A nanobody against ComA operon protein 2

Target, bacterial ComA operon protein 2: MTHLLETFEMSIDHQEDGLVVISMPVTDKVKQPFGYLHGGASIALGETACSLGSANLIDTTKFIPLGLEMNANHIHSAKDGRVTATAEIIHQGKSTHVWDIKIKNDKEQLITVMRGTVAIKPLK

Starting nanobody: QVQLVESGGGLVQAEGSLRLSCLVSGDVDDDVILGWYRQAPGKQREFVARISWSGRLRYADSVRGRFTISKDNSKKTLYLQMGSLQPEDTAVYYCRLITYSKYWGQGTQVTVSS

Modelled complex:
């Protein structure tokens, strides 16, 4: 089974408590019809970063992290190279985590700013 | 090009203090996360402390209350004030520019004797 992280060729570059760095190449699979990185693909990268970050902070034998809300402002476009999302947790509640996310290109230009809310739901 | 140069390590008695510095040179914006990590002989490198772009601080449980991370943007320098040092804090200490995951300094040795 192929999942989105594999399809988008996402790479987890760094993980520690409350911090995830994840990147992906700007391939044709993540472009909108005019050849620029699709804003939705950027949001998918950011959501992946904070969902993974929340998974690292909880007991995944008892809970599952699920994206609840992602807010994004797209600042600059990208056509090639890699884009990197850095997600840092700003609130770790019992049932919700809130993440601050910045996505940058290889030149450290800001592509997207995001805030992500992840719901922490019981498995059983 | 980004370079990270640690300094301030040395030999210190238990319960003593040291301040580590990390000079960040090159074309680096303020929108980065900086951190301190350490590696004791025979162990994996471990997280010590970080400071986010918003100024939020995080510490490993083993150092909370004893170590303080800070930065001075005008001097482009990251600091780690280490107090109440114990032999278990003996390690090579590294600074890292986390949003540039490729960049580590060469490290500075801290040795705490009993």
């Amino acid at each position: 089974m192929t999942h989105l992280l594999e399809t988008f060729e996402m790479s987890i570059d760094h993980q520690e408590d409350g911090l995830v760095v994840i990147s992906m190449p700007v391939t044709d699979k993540v472009k909108q019809p005019f050849g620029y990185l699709h804003g939705g693909a950027s949001i998918a990268l950011g959501e992946t970063a904070c969902s993974l970050g929340s998974a690292n902070l909880i007991d995944t034998t008892k809970f599952i992290p699920l994206g609840l809300e992602m807010n994004a402002n797209h600042i600059h476009s990208a056509k090639d190279g890699r884009v990197t999302a850095t997600a840092e947790i700003i609130h770790q509640g019992k049932s919700t985590h809130v993440w601050d996310i910045k996505i940058k290109n290889d030149k450290e230009q800001l592509i997207t700013v995001m805030r992500g809310t992840v719901a922490i739901k019981p498995l059983k | 090009q980004v370079q990270l140069v640690e300094s301030g390590g040395g030999l210190v008695q238990a319960e003593g203090s040291l301040r580590l510095s990390c000079l960040v040179s090159g074309d680096v914006d303020d929108d980065v996360i900086l951190g301190w990590y350490r590696q004791a002989p025979g162990k994996q490198r471990e997280f010590v402390a970080r400071i986010s772009w918003s100024g939020r601080l995080r510490y490993a449980d083993s150092v909370r209350g004893r170590f303080t991370i800070s930065k001075d943007n005008s001097k482009k320098t990251l600091y780690l004030q280490m107090g109440s040092l114990q032999p278990e804090d003996t390690a090579v200490y590294y600074c890292r520019l986390i949003t540039y995951s490729k960049y580590w300094g060469q490290g500075t040795q801290v040795t705490v004797s009993s």

The site lay on target strands and adjoining loops, with acidic Glu16, Glu88, Asp100 and Glu108, basic Lys102 and Lys104, and hydrophobic Leu19 and Leu110. At the start, the binder's CDR1 faced the lysines, CDR2 reached from Glu16 to Asp100, and CDR3 met His14. Numbering is sequential along each chain, not by an antibody scheme. All structures and binding outcomes here were computed, and none was measured.

1. With R50K and S54F, both in CDR2, predicted binding was far weaker. No reliable complex emerged. Binder Arg50 had formed a salt bridge with target Glu16, lain against Leu19 and hydrogen-bonded to the Asp17 and Gly18 backbone. Lysine keeps the charge but probably could not span that network, though bulky Phe54, replacing a serine that grazed Glu88, may also have interfered.

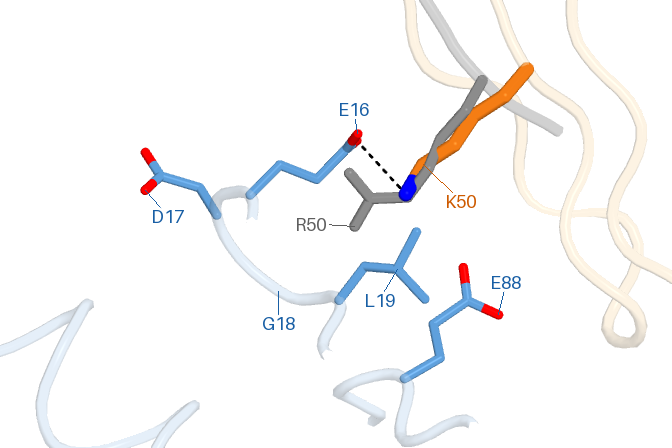
R50K, with the old side chain gray, the new one orange and target Glu16, Asp17, Gly18, Leu19 and Glu88 blue. Here and below, any dashes link polar atoms that lie close in one sampled model; the text follows the consensus of the predictions, so the two can differ.

2. R58K in CDR2 and I98V in CDR3 left predicted affinity about level, and neither was kept. Lys58 brushed target Asp17 as arginine had, and the smaller Val98 still rested against His14 and Leu19.

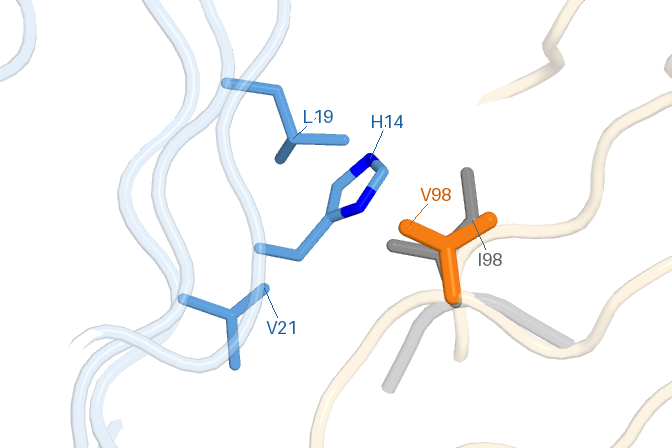
I98V beside target His14, Leu19 and Val21.

3. The mutant carrying D31Q in CDR1 and R50Y ranked far lower. It had no dependable binding geometry. Binder Asp31 had made salt bridges with target Lys102 and Lys104, so the swaps together removed charge partners from both sides of the site.

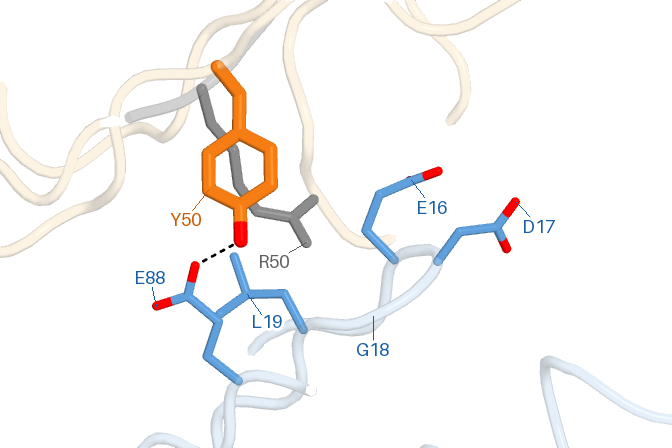
R50Y near target Glu16, Asp17, Gly18, Leu19 and Glu88.

4. D31N with R50D came out far behind in the prediction. The binder could not be placed with confidence. Asn31 kept aspartate's shape without its charge, while Asp50 would have faced target Glu16, plausibly turning attraction into repulsion.

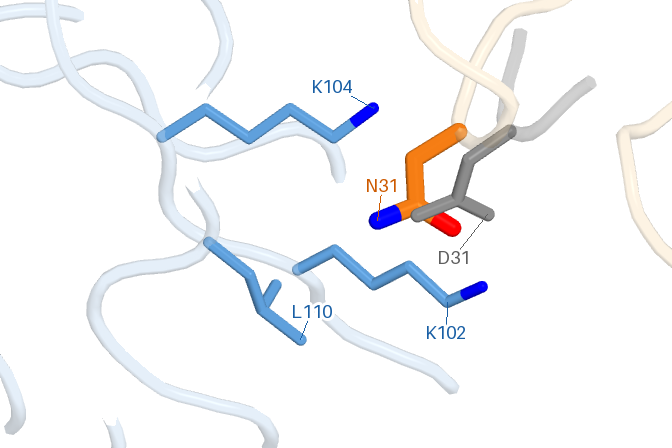
D31N laid onto the earlier design's pose, with target Lys102, Lys104 and Leu110.

5. Predicted binding was stronger with T99R and Y100A in CDR3, and this mutant became the best design so far. Thr99 had only skimmed target Glu108, whereas Arg99 formed a salt bridge with it. Tyr100 had held no lasting contact, but Ala100 settled against target Asp13 and Thr84, suggesting that a small residue let the loop approach. Binder Arg56 also gained a salt bridge to Glu88.

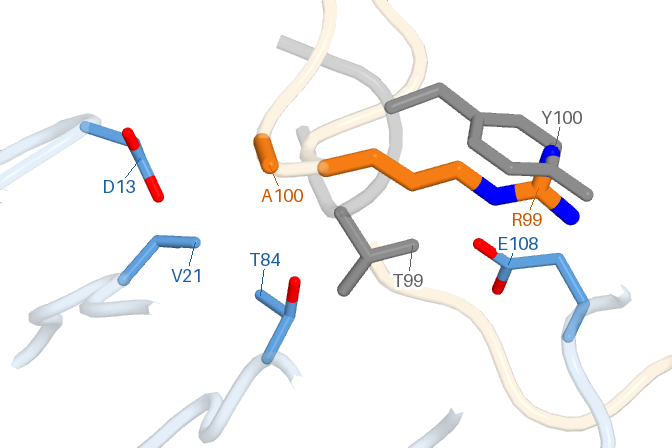
Y100A and T99R, with the old binder laid onto the new pose, near target Asp13, Val21, Thr84 and Glu108.

6. D31K and R50F gave a far lower predicted affinity. No credible complex formed. Lys31 would have confronted two target lysines, and Phe50 offered Glu16 neither charge nor hydrogen bonds. Every replacement of Arg50 had now fared alike, which pointed to the arginine, although none was tested alone.

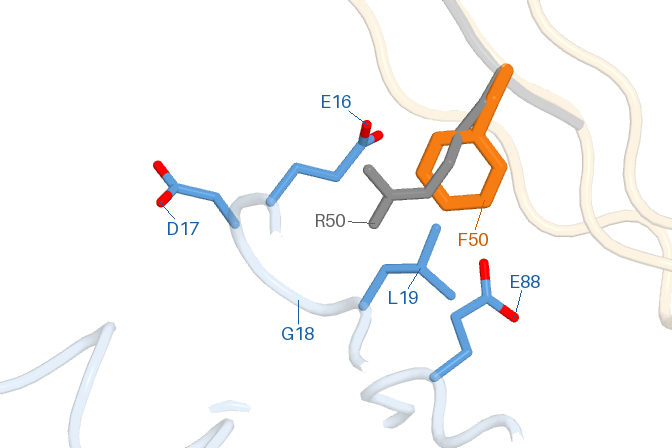
R50F laid onto the earlier design's pose, with target Glu16, Asp17, Gly18, Leu19 and Glu88.

7. S52V in CDR2, paired with A100I, ranked lower. Val52 touched target Glu88 but could not supply serine's hydrogen bond. Ile100 left Asp13 and Thr84 and only grazed Glu108, perhaps being too large for alanine's place. Like charges also drew close: binder Asp29 to target Glu108, and binder Arg99 to target Lys104.

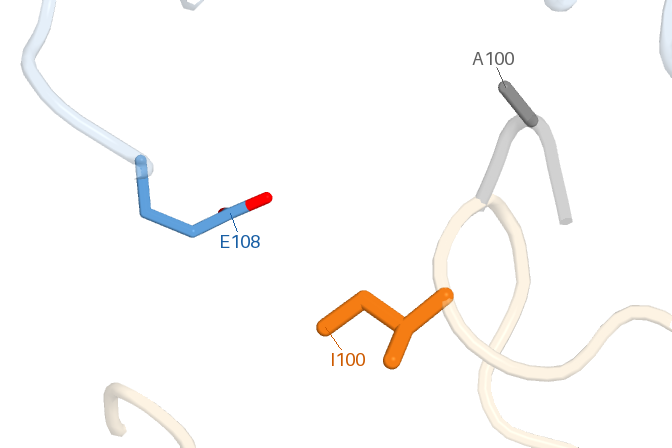
A100I near target Glu108, with the old binder laid onto the new pose.

8. For W53K in CDR2 with R99I, predicted binding was much weaker. The binder's position became uncertain. Trp53 had covered target Thr86, Asp100 and Lys102 and hydrogen-bonded to Asp100, a pairing of broad surface and donor that flexible lysine would struggle to copy. Ile99 also gave up the charge facing Glu108.

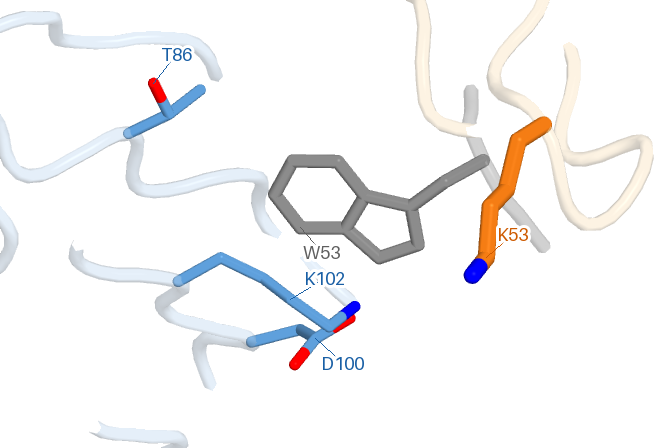
W53K beside target Thr86, Asp100 and Lys102.

9. I33L in CDR1 and S52T came out behind in the prediction. Leu33 added target Thr86 to its Leu19 contact, and Thr52 kept the hydrogen bond to Glu88. However, binder Asp31 lost its close fit against Lys102 and its backbone hydrogen bond to Lys104, so the altered shapes may have shifted CDR1.

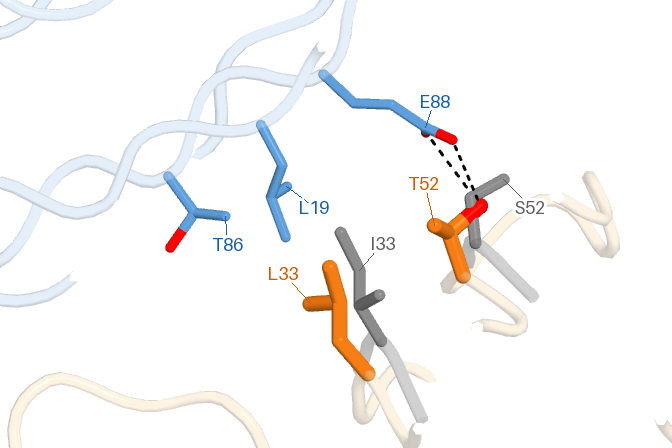
I33L and S52T with target Leu19, Thr86 and Glu88.

10. D31F with R99S raised predicted affinity, making this the best design so far. Phe31 gave up aspartate's salt bridges but lay against target Lys102 and Leu110, keeping the backbone bond to Lys104. Lysine's long hydrocarbon stem and a leucine can make a good bed for a ring. Ser99 traded the Glu108 salt bridge for hydrogen bonds to both Lys104 and Glu108, and binder Ala100 gained a backbone bond to Glu108. Either swap could have driven the gain.

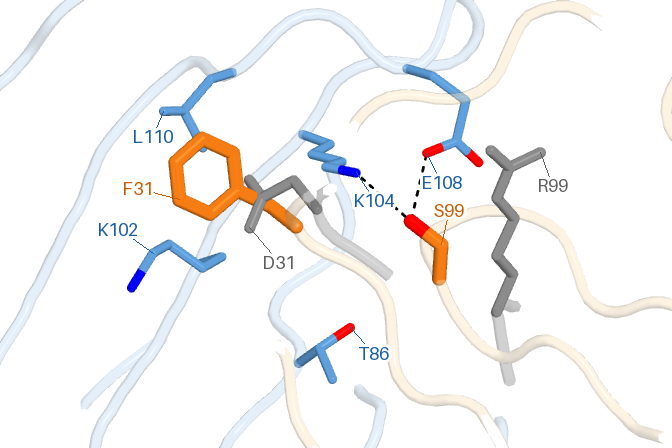
D31F and R99S among target Thr86, Lys102, Lys104, Glu108 and Leu110.

11. The double alanine mutant, R58A with S101A in CDR3, ranked far lower. Arg58 had by now been resting on target Asp17, and Ser101 had made a backbone hydrogen bond to Glu108; neither alanine held a contact. Binder Arg50 and Arg56 also lost bonds to the target backbone. Since alanine can make the same backbone bonds as serine, a shift in the loop or the whole binder seemed likely.

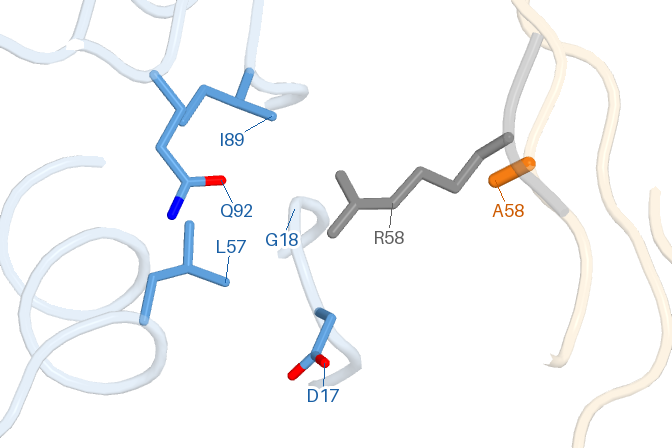
R58A, with target Asp17, Gly18, Leu57, Ile89 and Gln92.

12. D29T in CDR1, I98M and S99P left the ranking essentially unchanged and were not carried forward. Thr29 replaced a salt bridge to target Lys104 with a hydrogen bond, and the longer Met98 reached Leu19 and Val21 as well as His14. Pro99 met Thr84 but lost serine's hydrogen bonds. Gains and losses may have cancelled.

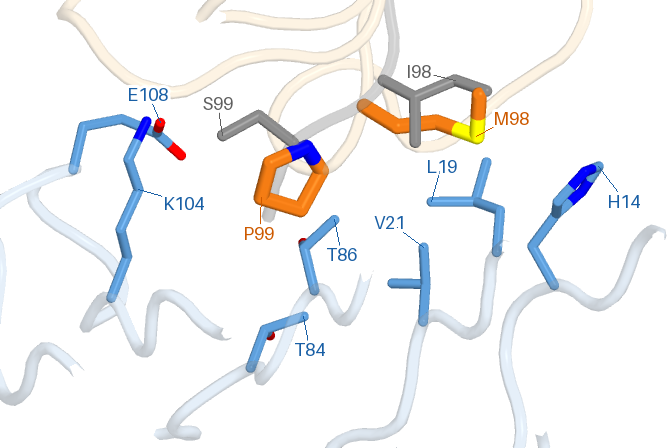
S99P and I98M near target His14, Leu19, Val21, Thr84 and Glu108.

13. Predicted affinity fell sharply with F31H and V32P in CDR1. His31 kept none of phenylalanine's contacts with target Lys102, Lys104 and Leu110, and Pro32 lost valine's light touch on Lys104. The more polar ring, or proline's constraint on the backbone, may have pulled the loop away.

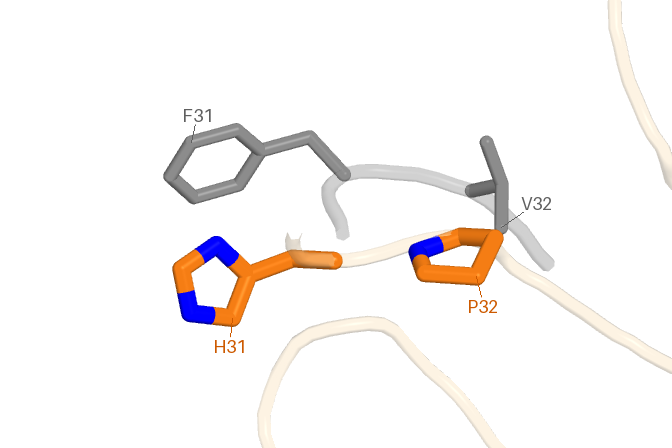
F31H and V32P, with the old binder laid onto the new pose and no target residue near enough to draw.

14. F31D and S99D weakened predicted binding. The restored Asp31 still met target Lys102 and Lys104, but it missed Leu110 and did not recover its salt bridges. Asp99 lost the hydrogen bonds to Lys104 and Glu108, possibly repelled by the glutamate, and only brushed Asp13, His14 and Val21.

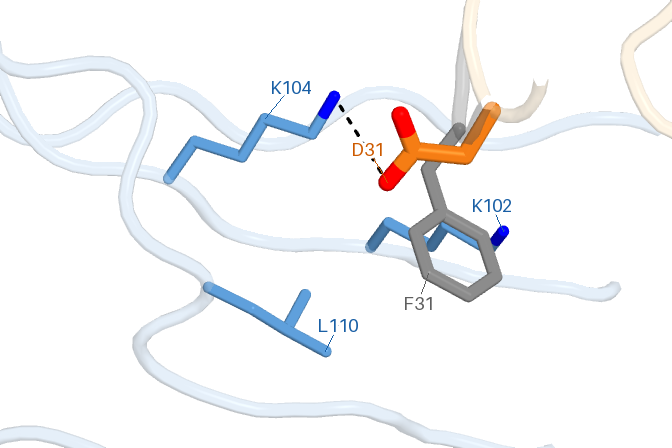
F31D beside target Lys102, Lys104 and Leu110.

15. A100F with S101Y came out far behind in the prediction. Phe100 spread over target Asp13, Arg82 and Thr84, and Tyr101 hydrogen-bonded to the Asp106 backbone, but both positions lost their backbone bonds to Glu108. Binder Ser99 also let go of Lys104. The two rings probably displaced CDR3.

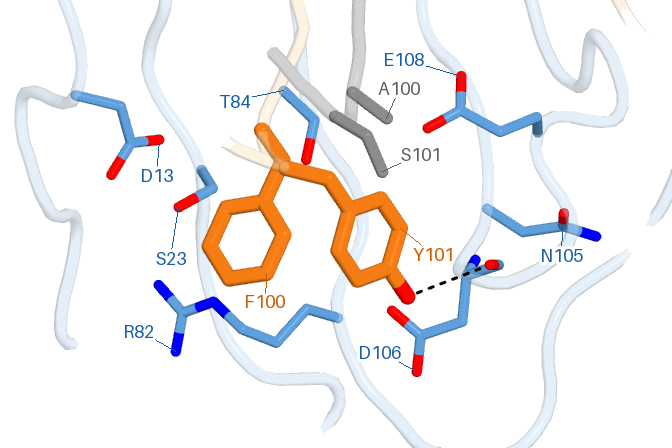
A100F and S101Y near target Asp13, Arg82, Thr84, Asp106 and Glu108.

16. The mutant with D29L, S52N and S101R ranked higher and was kept. Leu29 exchanged the salt bridge to target Lys104 for contact with Glu108, removing a negative charge near that glutamate. Asn52 preserved the hydrogen bond to Glu88, and Arg101 the backbone bond to Glu108. Elsewhere in the binder, Asp30 gained a backbone bond to Lys104 and Arg50 a salt bridge to Glu88. No single swap could be credited.

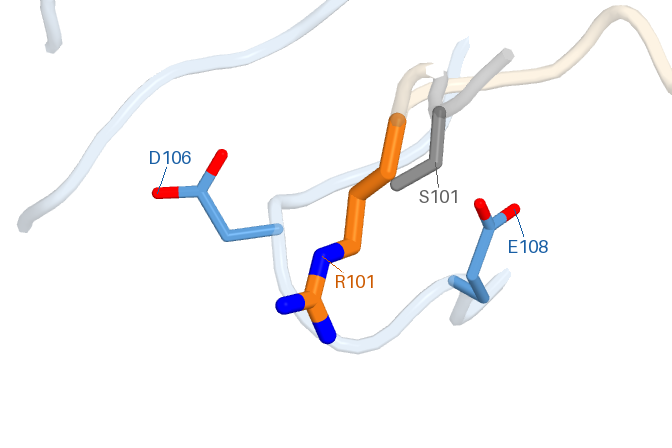
S101R near target Asp106 and Glu108.

This last mutant was the best overall, with a confidently modelled interface and far stronger predicted binding than the start. It carried D29L, D31F, S52N, T99S, Y100A and S101R.

Final nanobody: QVQLVESGGGLVQAEGSLRLSCLVSGDVLDFVILGWYRQAPGKQREFVARINWSGRLRYADSVRGRFTISKDNSKKTLYLQMGSLQPEDTAVYYCRLISARKYWGQGTQVTVSS

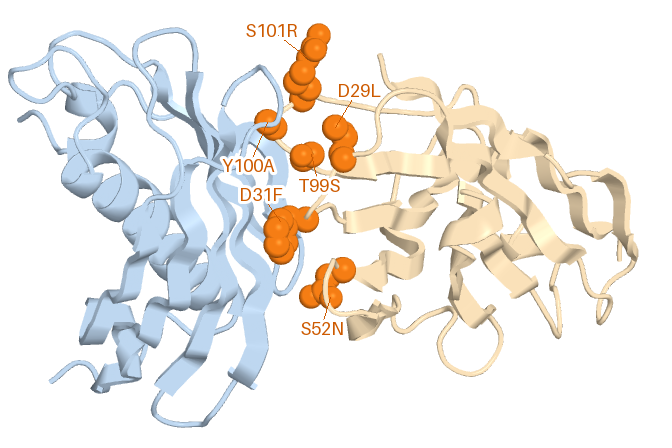
The final complex, with the target pale blue, the binder pale orange and side chains changed from the start as orange spheres.

For this target, the predictions favored arginine at binder position 50, bridging target Glu16 and Glu88, and tryptophan at 53, over Thr86, Asp100 and Lys102. Binder Tyr37 and Phe47 supported the Glu16 contact, and Arg96 held His14. Position 52 suited an unbranched or amide hydrogen-bonding side chain, serine or asparagine, facing Glu88. In CDR1, the best design used hydrophobic residues, Phe31 against target Lys102 and Leu110 and Leu29 against Glu108, while backbone bonds held Lys104. In CDR3, small Ser99 and Ala100 accompanied a cluster of hydrogen bonds to Glu108.

The predictions disfavored mutants that replaced Arg50 or Trp53, or that carried beta-branched residues at 52, histidine and proline at 31 and 32, aspartate at 99, bulk at 100, or alanines at 58 and 101. Because swaps always came in groups, these preferences remained inferences.